The target is an ABM domain-containing protein from Actinomycetes, possibly one domain of a larger chain: MSTERHIAIAQYRVKAGGEEKFKDVLRQHSATLRALGLITERPVEVFLGTERKLEGPFFVEIFEWAGGEEAVGLAHTHPQVTALWETIGELCEPRGGKPMFEFVGVAPLSLS

The starting design is a 68-residue minibinder: SFWTEEHYALSERELWRIYRRVRAEYFRAYEAAGPGNGERRREILREAVAFSEEFFAFLDEYLRRRRQ

A model of the two together, with the target as the first chain:
């Protein structure tokens, strides 16, 4: 059975003024995922970004799921993770017709 | 769909409580199936992800309506 690595790109539209609390919640998020064995040893990367024609804090978090489908599913069920997602949801907002947060799954491509 | 028009009358915090309760049920079902029943476990996890996707879509529309 093949194991598929799955990199997540999480995008968060954070309410103005909530940036510091949101950063604290993201620290808890990555620490929790790691403690539960749901992400690999790949460093979690966090970026502050901008969206064309949209004002408001925008954050990107990139991490790699351990074990792909099972790790993703466990994160969606685990009470410690979903509690953090509730806090994240309270700090985020839909903006410009886009959702408050979303996860996009990617895989590396070789262009050589 | 699990989420209906009646749910729009609830507070955001009540919606999150419902979400957490259903997710906890999925977690317990996953644990109860045991590691020897991998097919059942994968089915449970797929359903949990689908439920989350439905909730987040519903929550986005819920919040959009309240901004009007």
């Amino acid at each position: 059975m093949s194991t598929e690595r799955h990199i997540a790109i999480a995008q968060y539209r954070v309410k103005a003024g909530g940036e510091e609390k949101f950063k604290d919640v993201l620290r808890q998020h990555s620490a929790t995922l790691r403690a539960l064995g749901l992400i690999t040893e790949r460093p979690v990367e966090v970026f502050l970004g901008t969206e064309r024609k949209l004002e408001g804090p925008f954050f990107v978090e990139i991490f790699e799921w351990a074990g792909g489908e099972e790790a993703v599913g466990l994160a969606h069920t685990h009470p410690q993770v979903t509690a953090l997602w509730e806090t994240i949801g309270e700090l985020c907002e839909p903006r410009g017709g886009k959702p408050m947060f979303e996860f996009v799954g990617v895989a590396p491509l070789s262009l050589s | 769909s699990f989420w209906t028009e009646e749910h729009y009358a609830l507070s955001e915090r009540e919606l999150w409580r419902i979400y957490r309760r259903v997710r906890a049920e999925y977690f317990r079902a996953y644990e109860a199936a045991g590691p020897g029943n991998g097919e059942r476990r994968r089915e449970i996890l797929r359903e949990a992800v689908a439920f989350s996707e439905e909730f987040f879509a519903f929550l986005d529309e819920y919040l959009r309506r309240r901004r009007q």

The site is a largely helical surface of the target, running from E69 to E90, together with loop residues such as E93, P94 and M100 and the strand residue F101. The binder faces it with its second and third helices. All structures here are modelled, and every effect on binding is a judgement computed from the predicted interface, not a measurement. Each step makes one mutation in the baseline, the best design so far.

## Step 1: R67L

Does R67L weaken or strengthen binding to the target?

Result: Neither; predicted binding is steady. R67, at the end of the binder's third helix, forms a salt bridge with target E93. Leucine gives that up and only grazes P94, so the bridge seems to be worth little. The baseline keeps arginine.

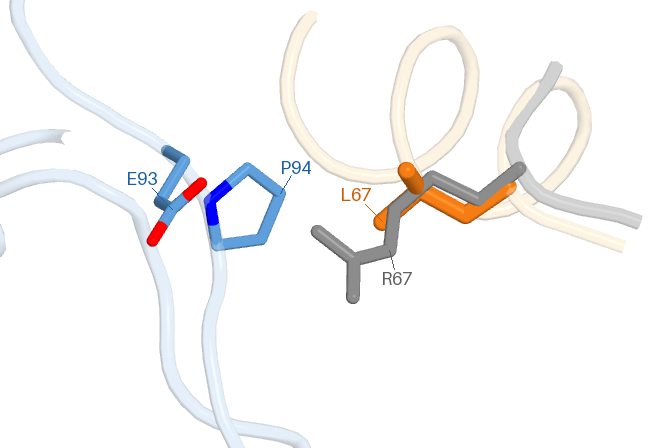
R67L beside target E93 and P94, with the old side chain in gray, the new one in orange and target residues in blue. Throughout, dashed lines are the polar contacts of just the one model drawn; a bond that most other predictions lack is treated as absent in the text.

## Step 2: S52L

In which direction does S52L push binding?

Result: Sharply downward, in the prediction. Midway along the third helix, S52 rests against target H76 and hydrogen-bonds to it. Leucine still touches H76 and reaches W85, but cannot make the bond. The spot probably suits a small polar group better than extra hydrocarbon, and serine stays.

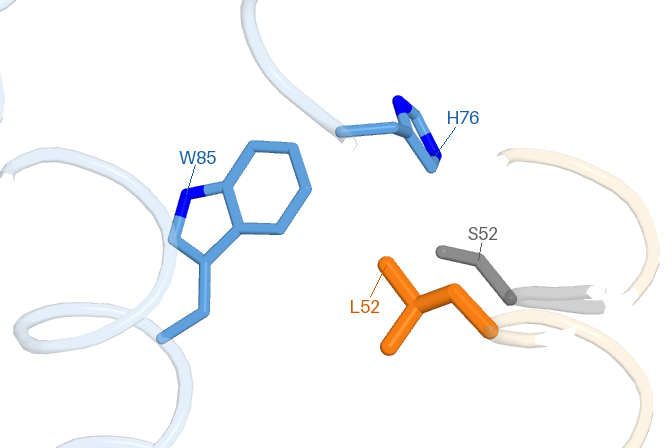
S52L with target H76 and W85.

## Step 3: L59E

Does L59E make this binder stickier to the target?

Result: No, it is predicted to be far less sticky. L59, on the third helix, lies against target M100. With glutamate there, the binder has no reliable modelled placement, so its new contacts are unknown. A charge beside a greasy methionine is a plausible cause. The mutation is dropped.

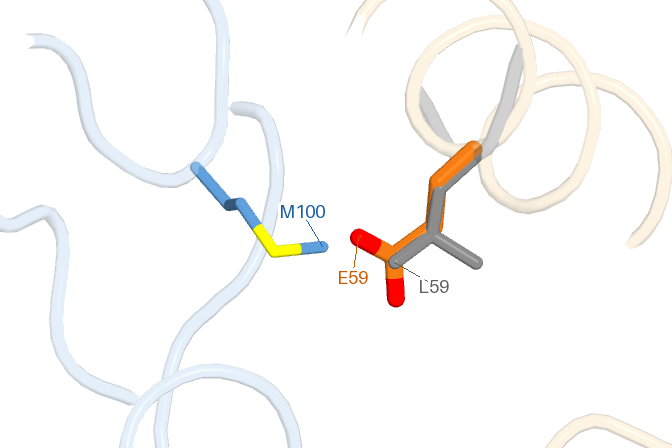
L59E near target M100, with the variant superimposed on the earlier design's pose.

## Step 4: R67Q

Is R67Q likely to make the binder stickier toward the target?

Result: Yes, likely stickier, according to the model. Glutamine trades the salt bridge with target E93 for a hydrogen bond to the backbone of P94, and binder V49 gains contact with target V72. Leucine also lost the bridge but brought no gain, which suggests that the new backbone bond matters. R67Q joins the baseline.

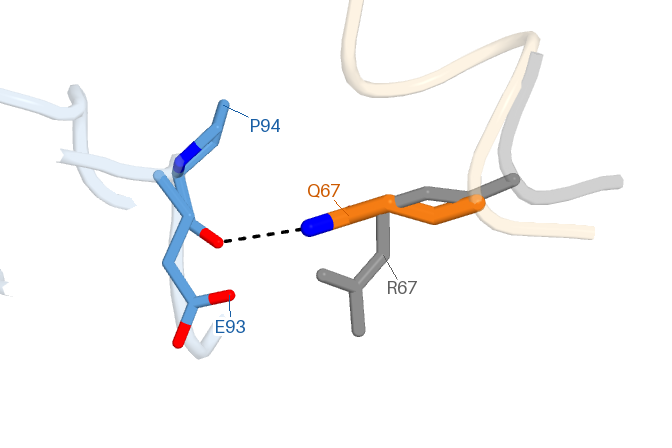
R67Q with target E93 and P94.

## Step 5: Y19F

Could you tell me whether Y19F loses or gains affinity relative to the baseline?

Result: Neither gain nor loss is predicted. Y19, on the second helix, only brushes target H76, T82 and W85. Without the hydroxyl, the ring settles against T82, while binder V49 loses touch with target V72. The hydroxyl appears dispensable, but removing it earns nothing, so tyrosine stays.

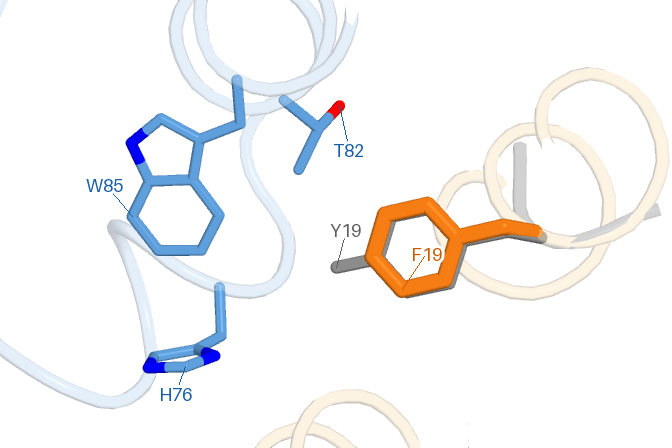
Y19F with target H76, T82 and W85.

## Step 6: A48V

Does A48V weaken or strengthen binding?

Result: It weakens predicted binding. A48, on the third helix, sits just at the edge of target H76 and T77. Valine fills out against T77, but binder W16 loses target W85, and binder F27 loses H78 and P79. The branched side chain may nudge the second helix out of position. Alanine is retained.

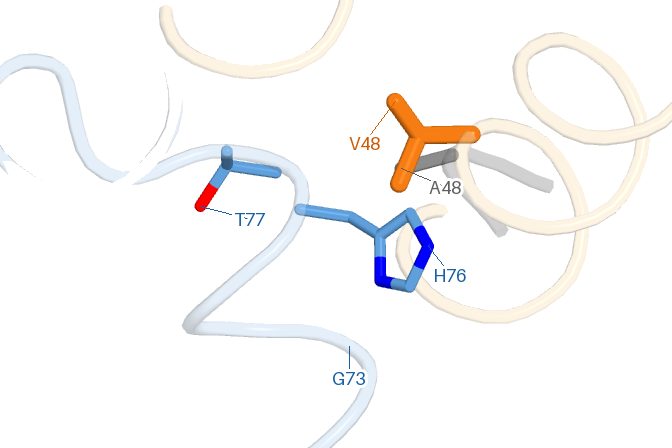
A48V with target G73, H76 and T77.

## Step 7: Y30G

Which way does Y30G push binding?

Result: Downward, in the model. Y30, on the second helix, hydrogen-bonds to target E70 and leans on L74. Glycine holds no lasting contact, and it also tends to loosen helices. Binder R41 picks up a salt bridge with E70, apparently too little to compensate. The baseline keeps Y30.

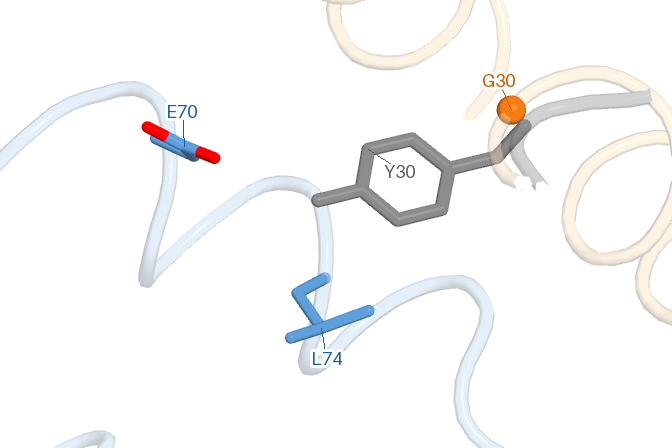
Y30G with target E70 and L74.

## Step 8: F27R

Does F27R make the binder stickier?

Result: Yes, it is predicted to be much stickier. F27, on the second helix, lies across target T77, H78 and P79. Arginine lets go of H78 and P79, but still packs against T77 and now hydrogen-bonds to it. A threonine hydroxyl can use a polar partner, which a phenyl ring does not supply, and that may explain the gain. F27R enters the baseline alongside R67Q.

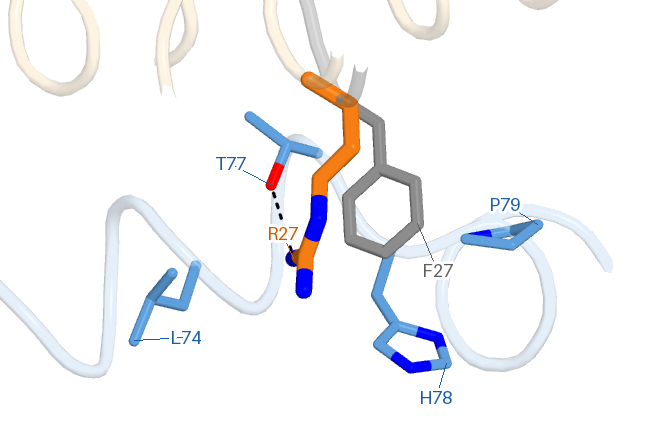
F27R with target L74, T77, H78 and P79.

## Step 9: L45D

Is L45D likely to make the binder stickier?

Result: No, it is expected to be far less sticky. L45, early in the third helix, covers target E70, G73 and L74. Aspartate keeps G73 and hydrogen-bonds to T77, but abandons E70 and L74.

The second helix's contacts shift too: W16 gains target G89 and E90, Y19 moves from T82 to E86, and R23 loses T77 and P79. A short, acidic side chain is probably poor cover for this patch, especially near E70. Leucine stays.

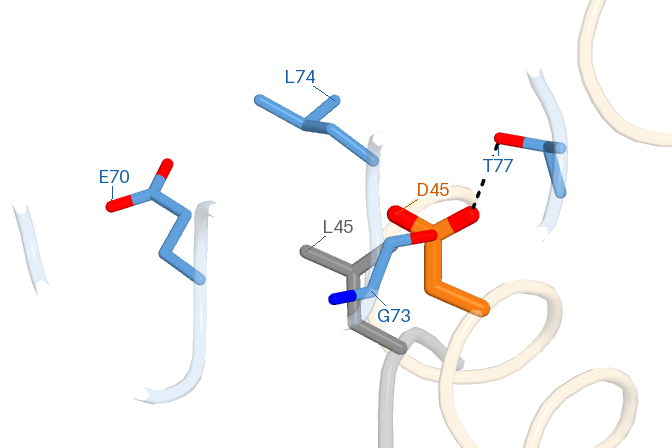
L45D with target E70, G73, L74 and T77.

## Step 10: L45M

Does the L45M variant lose or gain affinity against the baseline?

Result: It loses a great deal of predicted affinity. Methionine keeps leucine's contacts with target G73 and L74 but misses E70. Again, binder Y19 loses target T82, and binder R23 loses T77 and P79. Since methionine is uncharged and hydrophobic, shape seems to matter here as well as chemistry. The baseline is unchanged.

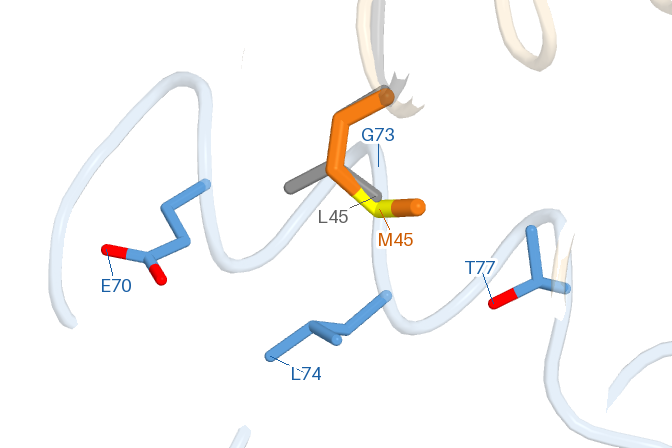
L45M with target E70, G73, L74 and T77.

## Step 11: S52Y

Does S52Y weaken or strengthen binding?

Result: It greatly weakens binding in the model. Like leucine, tyrosine touches target H76 and W85 without serine's hydrogen bond to H76. Binder F56 shifts from target W85 to M100, L63 loses M100, and Y19 loses T82. Both bulky replacements may be crowding this spot, and a hydroxyl at the far end of a ring seems no substitute for serine's. S52 remains.

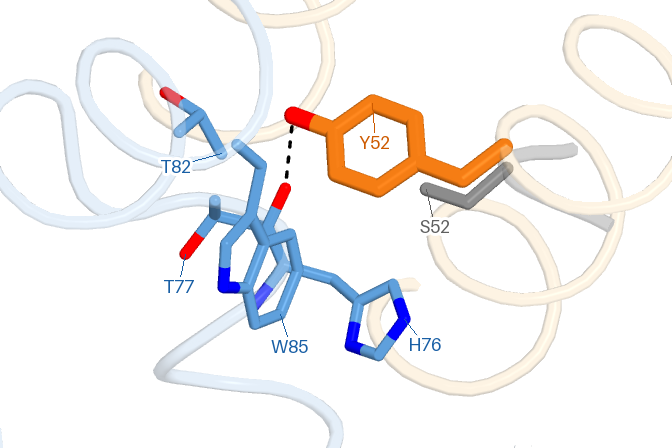
S52Y with target H76, T77, T82 and W85.

## Step 12: F56V

In which direction does F56V push binding?

Result: Steeply downward, by prediction. From the third helix, F56 spans the target's aromatic W85 and F101. Valine reaches only F101. Elsewhere, binder Y19 loses target T82, R23 loses P79, and R46 loses its salt bridge with E69. The large ring probably anchors the binder in a way valine cannot, and the baseline keeps it.

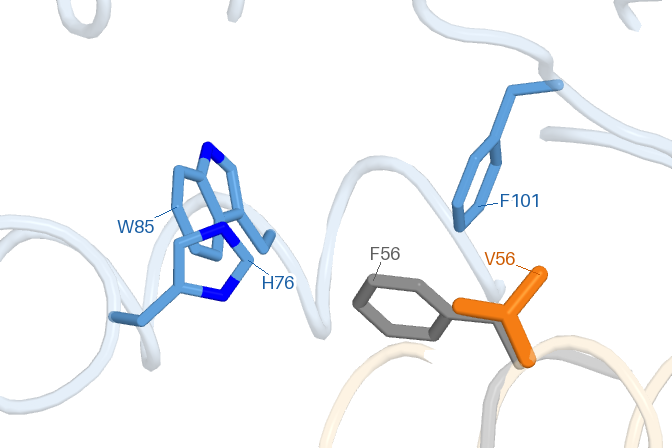
F56V with target H76, W85 and F101.

## Step 13: R23Q

Does R23Q make this binder stickier?

Result: Yes, stickier in the prediction. In the current baseline, R23 on the second helix lies against target T77, P79 and T82. The shorter glutamine rests on H76 instead. One turn away, binder R20 now packs against T82 and hydrogen-bonds to it and to the backbone of P79. The benefit may therefore be indirect, with glutamine making room for its neighbour. R23Q is carried forward with F27R and R67Q.

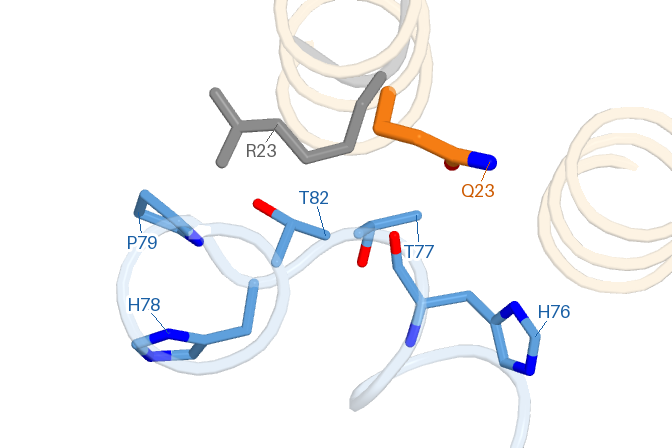
R23Q with target H76, T77, H78, P79 and T82.

## Step 14: L45Y

Is L45Y likely to make the binder stickier?

Result: No, predicted binding is likely unchanged. Tyrosine keeps leucine's contacts with target E70 and G73 but not L74, and binder R27 loses its hydrogen bond to target T77. Leucine and tyrosine both lie against E70, which aspartate and methionine missed. That could be the distinction, although those two were tried on an earlier baseline. Leucine stays.

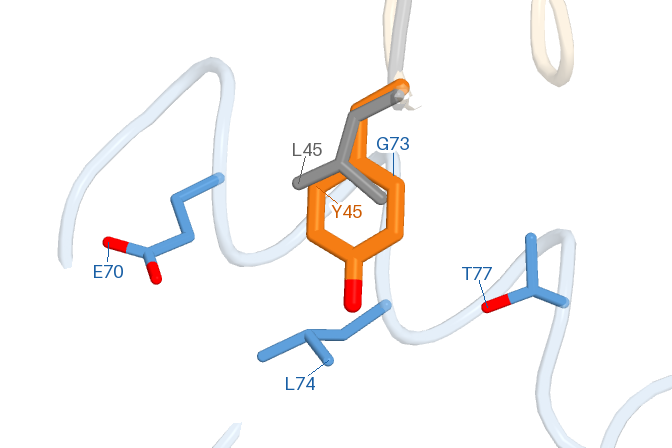
L45Y with target E70, G73, L74 and T77.

## Step 15: R13F

Does R13F lose or gain affinity relative to the baseline?

Result: Neither, as computed. R13, early in the second helix, makes only glancing contact with target E86, and so does phenylalanine. Tolerating such a large change in chemistry suggests that this position lies outside the working interface. The mutation is not kept.

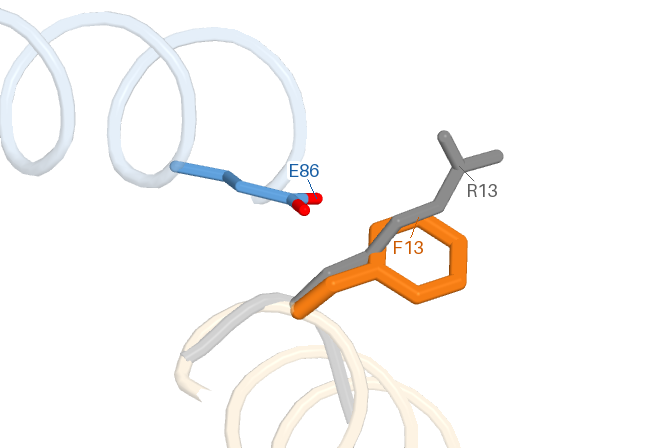
R13F with target E86.

## Step 16: E12Q

Does E12Q weaken or strengthen binding?

Result: Neither; modelled binding holds steady. E12, also early in the second helix, skims target G89 and E90. Glutamine removes a negative charge near E90 and hydrogen-bonds to the backbone of G89. Both changes sound helpful, but at this exposed rim water may be an equally good partner. E12 stays.

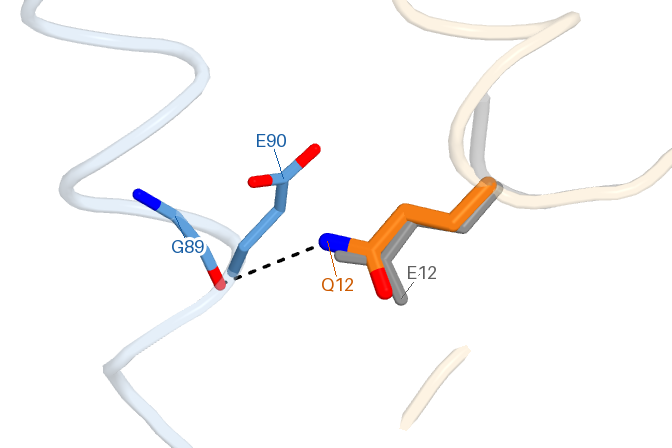
E12Q with target G89 and E90.

## Step 17: R27Q

Which way does R27Q push binding?

Result: Nowhere; predicted binding stays put. In this baseline, R27 hydrogen-bonds to target T77 and the backbone of L74. Glutamine loses the L74 bond but keeps the bond and packing with T77. Elsewhere, binder R64 gains contact with target G97 and hydrogen bonds to the backbones of G97 and K98, while V49 loses V72. Polarity, more than positive charge, seems to be what position 27 needs. The baseline keeps arginine.

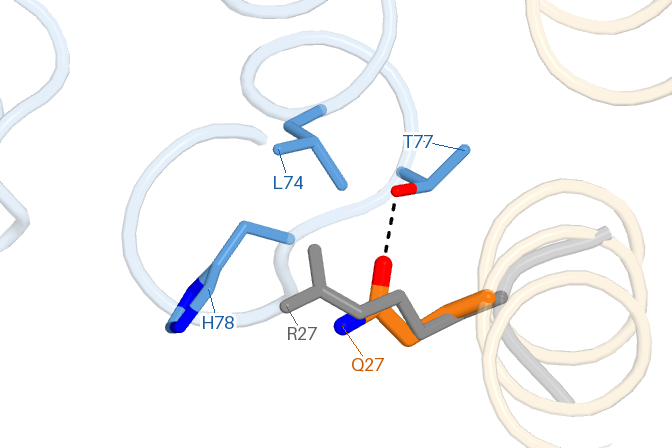
R27Q with target L74, T77 and H78.

## What this target wants

The best design carries R23Q, F27R and R67Q. Its interface is modelled with confidence, and it is predicted to bind far better than the start: SFWTEEHYALSERELWRIYRRVQAEYRRAYEAAGPGNGERRREILREAVAFSEEFFAFLDEYLRRRQQ

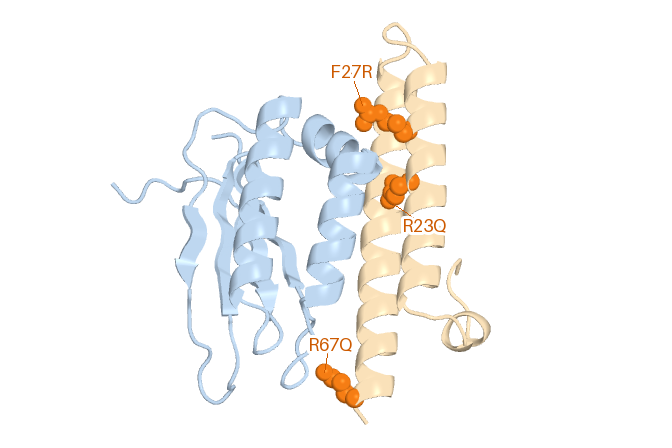
The final complex, with the target in pale blue, the binder in pale orange and the side chains that differ from the start as orange spheres.

On the third helix, the predictions favor a large aromatic at 56 against target W85 and F101, a hydrophobic residue at 59 against M100, and leucine or tyrosine at 45 covering E70 and G73. Between them, they favor small side chains: alanine at 48, and serine at 52 bonding to H76. At the helix's end, glutamine at 67 suits the backbone of target P94.

On the second helix, they favor tyrosine at 30 against target E70 and L74, arginine or glutamine at 27 beside T77, and glutamine at 23, which appears to let R20 engage P79 and T82. W16 against target W85 and R20's salt bridge with E86 are also part of the final interface, though neither residue was mutated. The changes tried at 12, 13 and 19 make little predicted difference.

The predictions argue against added bulk at 48 or 52, acidic residues at 45 or 59, methionine at 45, and cutting back the rings at 30 or 56. Overall, they favor a closely fitted hydrophobic core bordered by polar side chains that can reach the target's threonines and backbone.